Replacements in a minibinder against a Phyllobacterium DUF982 protein

The target is a DUF982 domain-containing protein from Phyllobacterium.

Target sequence: MNTAAAMRKLSFPYVTIETGRTGTLRNITCVEEAFEWLTLYWPKQYRGARWSMAHQACIDATNRKASVTSVQKAFIEAAKEAGIYFNQQKFPVRT

Starting minibinder sequence: MSNEEIIEFLERLVRILERHLPDRSPEIRRALRELRRQVERGRRRGDPDAAIEALQEFVDFYVNN

Predicted structure:
Amino acid sequence: MNTAAAMRKLSFPYVTIETGRTGTLRNITCVEEAFEWLTLYWPKQYRGARWSMAHQACIDATNRKASVTSVQKAFIEAAKEAGIYFNQQKFPVRT
Amino acid sequence: MSNEEIIEFLERLVRILERHLPDRSPEIRRALRELRRQVERGRRRGDPDAAIEALQEFVDFYVNN
Repeated sequence: MNTAAAMRKLSFPYVTIETGRTGTLRNITCVEEAFEWLTLYWPKQYRGARWSMAHQACIDATNRKASVTSVQKAFIEAAKEAGIYFNQQKFPVRT
Repeated sequence: MSNEEIIEFLERLVRILERHLPDRSPEIRRALRELRRQVERGRRRGDPDAAIEALQEFVDFYVNN
């Protein structure tokens, strides 16, 4: 069934990134959101090799050449390269 | 994804890029217009292949500029 859930077919377990100087957390849940962040909101000084690979992974997933899991993994690597990757399991709510 | 779902996805990406892309050099604007043209053509033909190529070209250009 292809409904408004087309985004869900390209969905992956969310990746949390920490944005801005205030540390605002944002959950990235699908290829469209990853593409939007990589293209529009990515820090210019951190647009390196992993950023390029994540961009390509998004196109490949749209073209049925890569899995959404491969996009998730590539996006995580890009976020780590930019220093914005947030692993919620390692940073519980402050006590 | 079906061809229709790919076309719908590409249409959403074009709208996002057109509304929000902050860098509007003449070269990027031209590439975005070409991407839009190919997505519209893909909608009419029911075949997204040329639009996917245009998206690839847009991203390759954007990454290198």

Every structure and binding outcome here comes from computation, and none is measured.

Round 1. What do E8D, L13F, H20G and Y62F do to the starting binder?

Result: The variant comes out ahead in the prediction and becomes the current lead, with all four replacements. On binder helix 3, F62 gives up the tyrosine's hydrogen bond to the backbone of target T39, but still lies against that residue and adds target W51 and H55, plausible partners for a nonpolar ring. On helix 1, F13 meets target F35 as leucine did, G20 nearly loses target L40, and position 8 stays out of steady contact. No single replacement can take the credit.

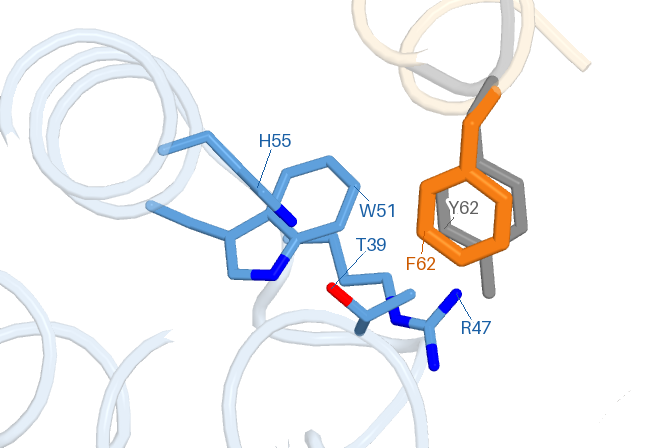
Y62F with target T39, R47, W51 and H55, showing the old side chain in gray, the new one in orange and the target's residues in blue. In every panel, a dashed line is a polar contact in that particular model; a bond that most other predictions lack is treated as absent in the text.

Round 2. How does the current lead fare with S2F, L10Q, I52F and F62M?

Result: The predicted effect is negative, so the lead stands. Binder F52 extends from target N63 to I59 and K65, but M62 keeps only target T39, and Q10 scarcely reaches target T62. Position 2 still just grazes target R64. Losing the ring beside target W51 and H55 may outweigh the added contacts.

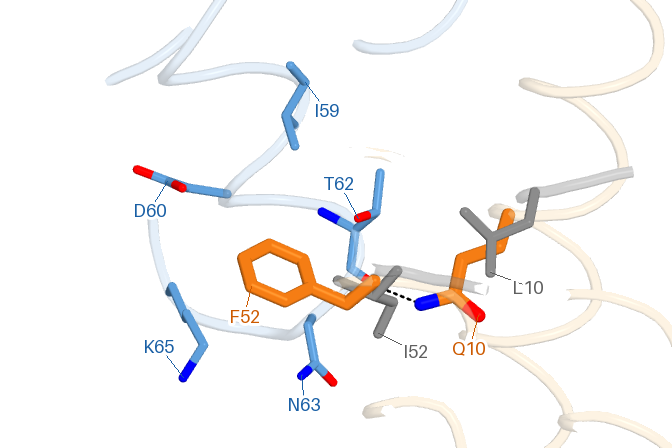
I52F and L10Q with target I59, D60, T62, N63 and K65.

Round 3. What follows from M1N, L10F, L21A and F62Y?

Result: This set falls behind in the prediction and is dropped. The binder shifts on the target, N1 loses the methionine's contacts with target L10, T62 and R64, and the short A21 hardly reaches target L40. Binder Y62 trades target W51 and H55 for L40. Although F10 adds target I59, that apparently does not offset the losses elsewhere.

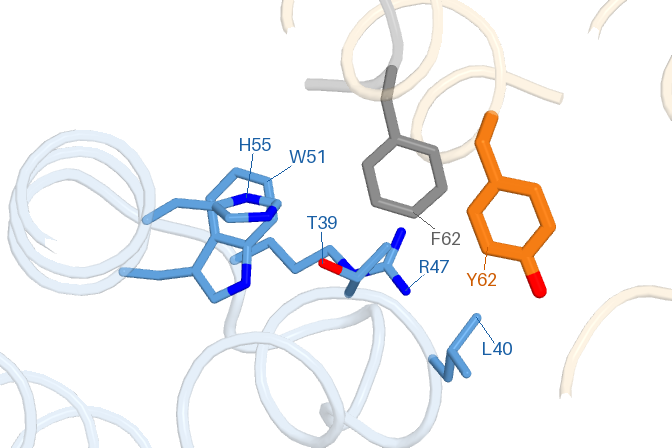
F62Y with target T39, L40, R47, W51 and H55.

Round 4. Where do M1L, F13R, L21F and Q56K leave the design?

Result: It lands far behind in the prediction, and the lead is unchanged. Binder L1 preserves the methionine's contacts, F21 moves from target L40 to T39, and K56 exchanges a hydrogen bond with target Q56 for contact with target I59 and a salt bridge to target D60. R13 hydrogen-bonds to target T62 but brings a charge against the nonpolar target F35, a likely cost despite the new polar pairings.

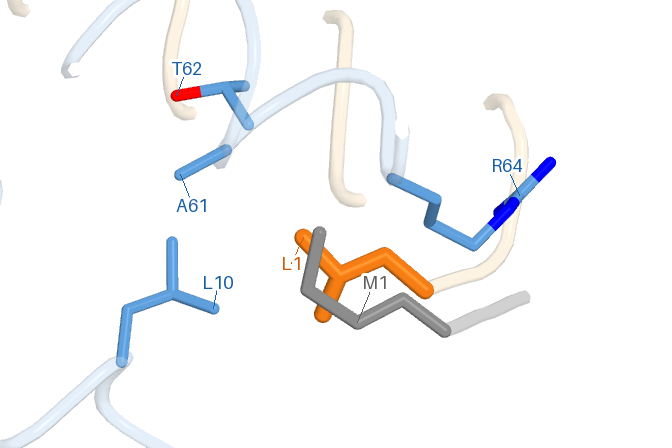
M1L with target L10, A61, T62 and R64.

Round 5. What is the effect of R12L, I52V and Q56V?

Result: The predicted effect is negative, and none is kept. Binder L12 stays against target E32 without the salt bridge, V52 still meets target N63, and V56 swaps the hydrogen bond to target Q56 for contact with target I59. Elsewhere, binder F62 loses target W51 and binder V59 moves from target I59 to F35. The contacts do not single out a cause.

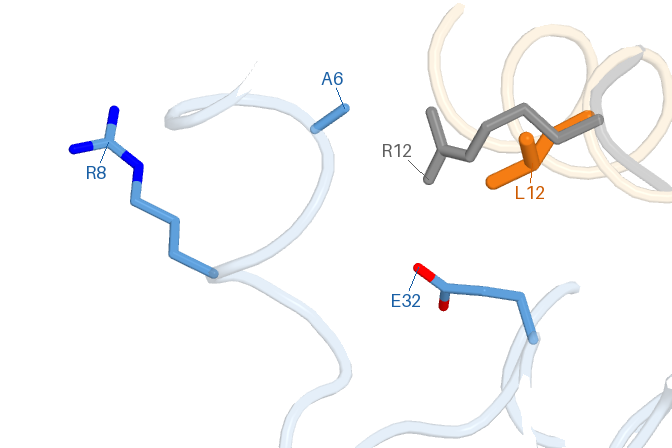
R12L with target A6, R8 and E32.

Round 6. How do R24E, I52A and V63H compare with the current lead?

Result: They come out behind in the prediction and are set aside. In the binder's loop, E24 removes a positive charge near target R47, while on helix 3 A52 retains target N63. Binder H63 keeps target W51, adds target S52 and H55, and hydrogen-bonds to the latter. These changes look harmless or helpful, so beyond binder M1 losing target T62, little explains the outcome.

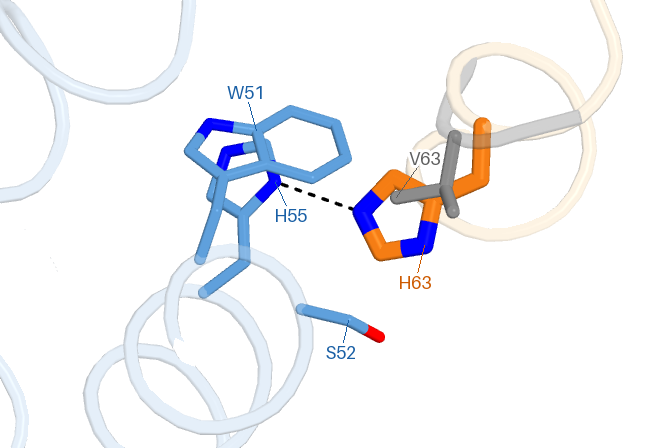
V63H with target W51, S52 and H55.

Round 7. What happens with F9R, F13L, I52A and V63I?

Result: The predicted effect is strongly negative, and the lead stays. The variant cannot be placed reliably on the target, so its contacts are unknown. In the lead, binder F9 rests against target L10 and E32, F13 against target F35, I52 against target N63 and V63 against target W51. Removing both helix 1 rings, one for a charged side chain, may take away too much nonpolar surface.

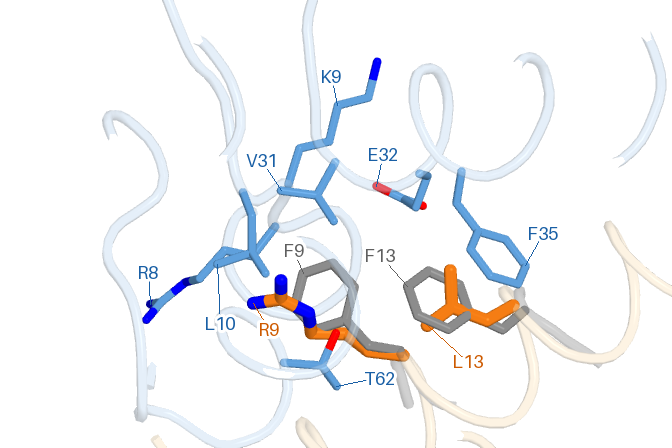
F9R and F13L, laid onto the earlier design's pose, with target L10, V31, E32, F35 and T62.

Round 8. Which way do S2T, I16V and L55E move the design?

Result: It drops behind in the prediction, so these are discarded. The smaller binder V16 keeps target E36 and L40 but loses target E32, and T2 gives up a faint touch on target R64. Binder E55 gains a hydrogen bond to target T62, yet sets a carboxylate beside the nonpolar target I59, where leucine is probably the better match.

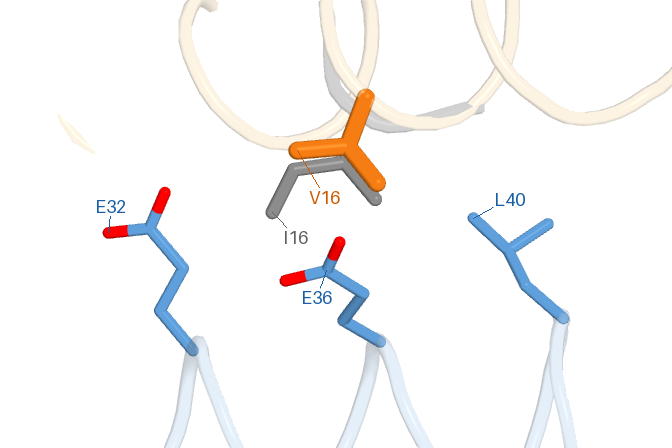
I16V with target E32, E36 and L40.

Round 9. What comes of E5I, I52P and V63I?

Result: The current lead stays ahead in the prediction. Binder I5 only brushes target R8 and L10, and I63 meets target W51 just as valine did. P52 touches target T62 as well as N63, while binder M1 loses target T62. Proline lacks a backbone amide hydrogen and could unsettle helix 3, though the contacts themselves give no clear reason.

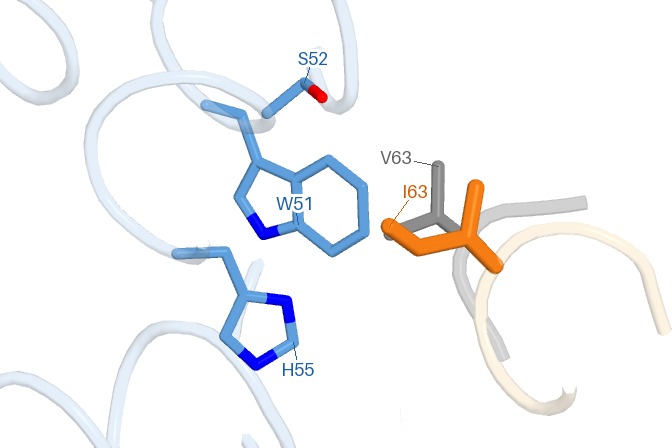
V63I with target W51, S52 and H55.

Round 10. How does a variant with F13L, R24Y, V59L and F62S do?

Result: Its predicted effect is negative, and it is not carried forward. Binder L13 keeps target F35, L59 keeps target H55 and I59, and Y24 merely skims target T39. The small, polar S62 loses the ring's contacts with target T39, W51 and H55, which seems the likeliest cost. Binder L21 also comes away from target L40.

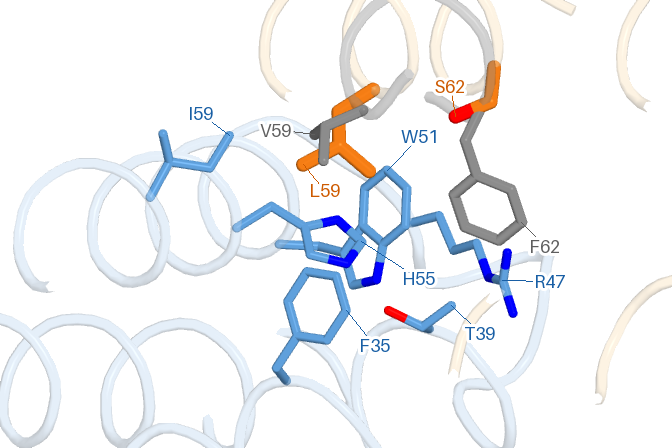
V59L and F62S with target F35, T39, W51, H55 and I59.

Round 11. What do E5M, F9W and L10Y, all on helix 1, bring about?

Result: The variant comes out far behind in the prediction, leaving the lead in place. Binder M5 gains target R8, W9 adds target K9 and T62 to the old ring's partners, and Y10 trades contact with target T62 for a hydrogen bond to target N63. The wider contact does not explain so large a fall, although the bulkier rings may be hard to accommodate together.

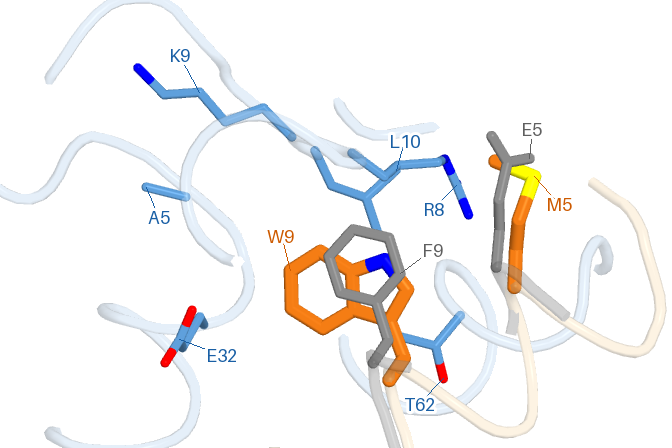
F9W and E5M with target R8, K9, L10, E32 and T62.

Round 12. How does the design respond to R12V, I52A and V63R?

Result: The predicted effect is positive, and all three pass into the current lead. Where valine met only target W51, binder R63 also lies along target H55 and Q56 and hydrogen-bonds to both, as suits a long side chain with a polar tip. V12 loses the salt bridge to target E32 but still touches it and adds target M7. A52 keeps target N63, and binder F13 gains target C58. Arginine is a plausible contributor, though it is not tested alone.

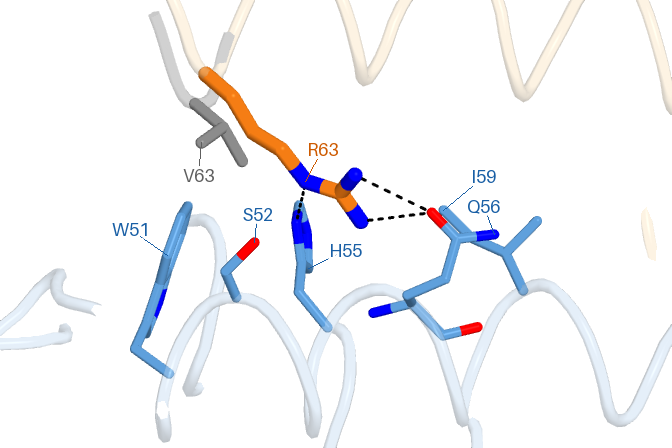
V63R with target W51, S52, H55, Q56 and I59.

Round 13. What happens when this lead takes L10E, L21N and F62S?

Result: The prediction puts the variant far behind, and it is dropped. Binder N21 loses target L40, S62 loses target T39 and H55, and position 10 remains at the edge of contact with target T62. The binder shifts, and its R63 leaves target H55. A new salt bridge from binder R19 to target E36 appears to be a poor substitute for the lost nonpolar packing.

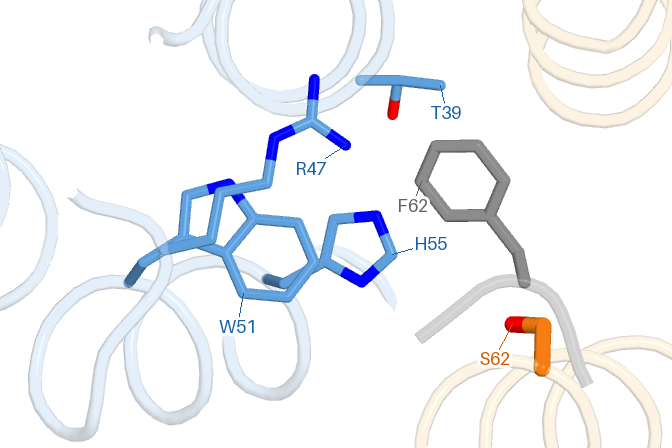
F62S with target T39, R47, W51 and H55.

Round 14. What does R24S do by itself?

Result: The predicted effect is roughly neutral, and the lead keeps R24. This loop arginine only grazes target L40, and serine has no steady partner. Binder F62 slips from target H55 and R63 packs less against target Q56, with little consequence. The side chain at position 24 seems to contribute little.

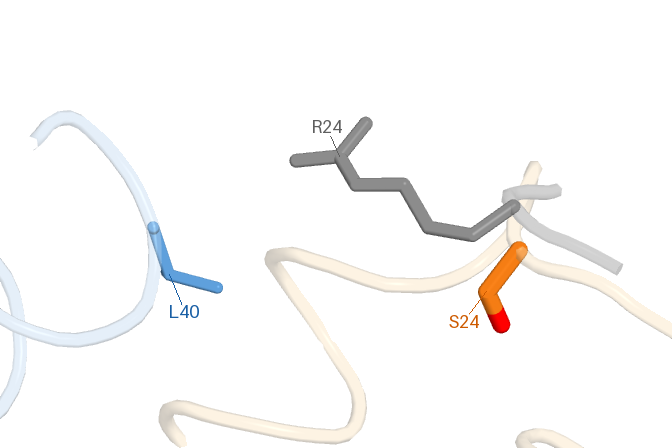
R24S with target L40.

Round 15. Where do F13D, F62W and R63L place the design?

Result: It comes out behind in the prediction, and the lead holds. Binder F13 touched target E32, F35, C58 and T62, whereas D13 packs only against target F35 and brings a like charge near target E32. W62 keeps target T39 and trades target H55 for W51. L63 retains target W51 but loses the hydrogen bonds to target H55 and Q56. Repulsion and lost contacts could both contribute.

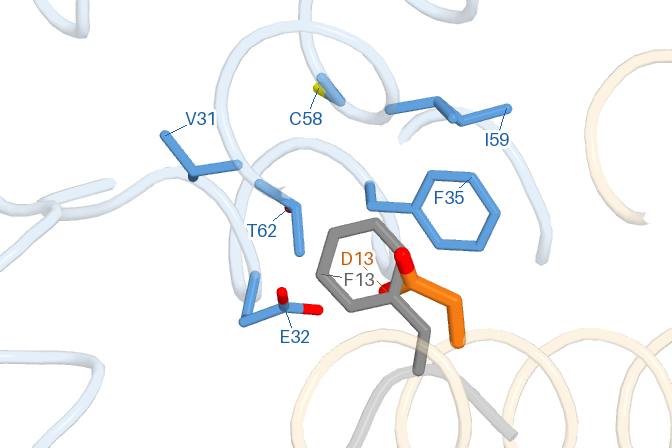
F13D with target V31, E32, F35, C58, I59 and T62.

Round 16. What is the outcome of L10I, L21I, R24Q and P48V?

Result: Their predicted effect is negative, so none is retained. Binder I10 and V48 stay at the fringes of target T62 and N63, respectively, and Q24 has no steady contact. I21 hardly reaches target L40, and binder F62 loses target H55. Leucine's shape may suit position 21 better than an isomer that branches nearer the backbone.

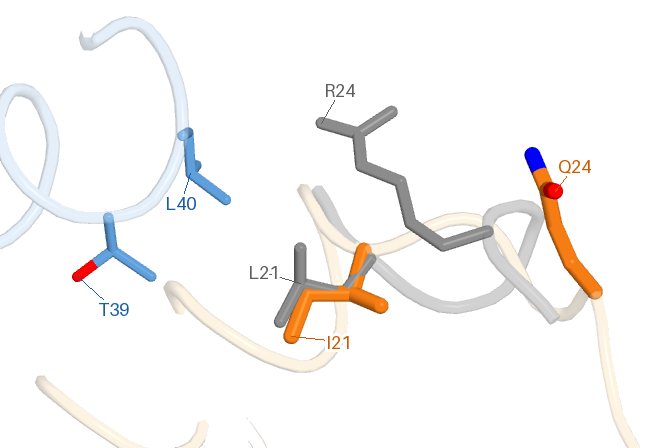
L21I and R24Q with target T39 and L40.

Round 17. How does Q56M alone compare with the current lead?

Result: It comes out ahead in the prediction and is carried forward. The binder's glutamine hydrogen-bonded to target Q56, while methionine lies across target H55, Q56 and I59. Binder F13 also gains target I59, though binder V59 loses it and binder E5 loses a salt bridge to target K9. The gain belongs to this replacement, probably because a flexible nonpolar chain fits this face of the target helix better than an amide does.

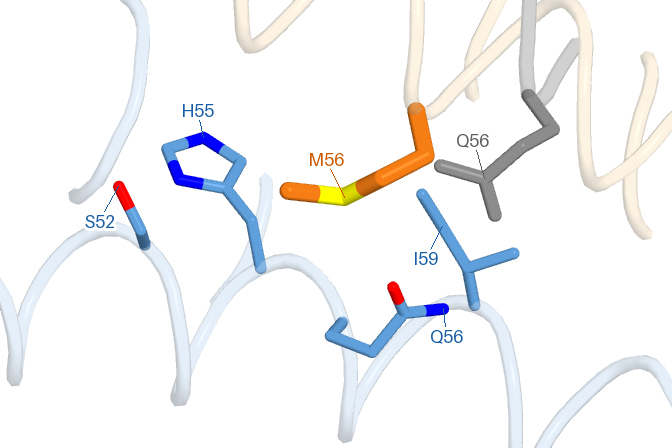
Q56M with target S52, H55, Q56 and I59.

Round 18. What follows from F9S, F13A and L17E?

Result: The predicted effect is strongly negative, and the lead is kept. No dependable bound arrangement emerges for the variant. In the lead, binder F9 meets target A6 and T62, F13 nestles among target V31, F35, C58, I59 and T62, and L17 meets target F35 and T39. Small or charged replacements presumably strip helix 1 of much of its nonpolar face.

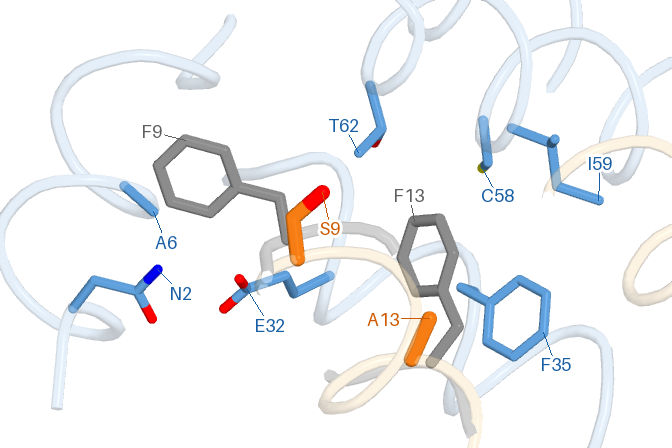
F13A and F9S, laid onto the earlier design's pose, with target A6, E32, F35, C58, I59 and T62.

The best design overall is the lead from round 17, far ahead of the start in the prediction. It carries E8D, R12V, L13F, H20G, I52A, Q56M, Y62F and V63R.

Final sequence: MSNEEIIDFLEVFVRILERGLPDRSPEIRRALRELRRQVERGRRRGDPDAAAEALMEFVDFFRNN

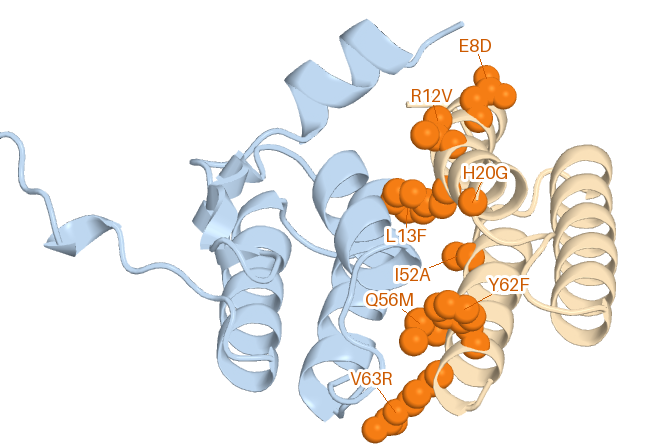
The whole final complex, with the target in pale blue, the binder in pale orange and the side chains that differ from the start as orange spheres.

Against this target, the predictions favor a largely nonpolar face built from binder helices 1 and 3. On helix 1 they favor phenylalanine at 9 and 13, with F13 in the patch around target F35, C58 and I59. Binder I16, L17 and the loop residue L21 extend that face over target T39 and L40. On helix 3 they favor L55 against target I59, M56 across target H55, Q56 and I59, and F62 between target T39 and W51, while alanine suffices at 52. Binder R63 combines contact with target W51 and a hydrogen bond, which in the final model goes to the backbone of target R47. Among these preferences, only M56 is isolated by a single replacement.

The predictions disfavor designs that put small or charged residues at binder positions 9 and 13, remove the ring at 62, replace L21, or bring charge to 17 or 55. Extra bulk, hydrogen bonds and salt bridges do not reliably improve predicted binding, especially when nonpolar packing is given up in exchange.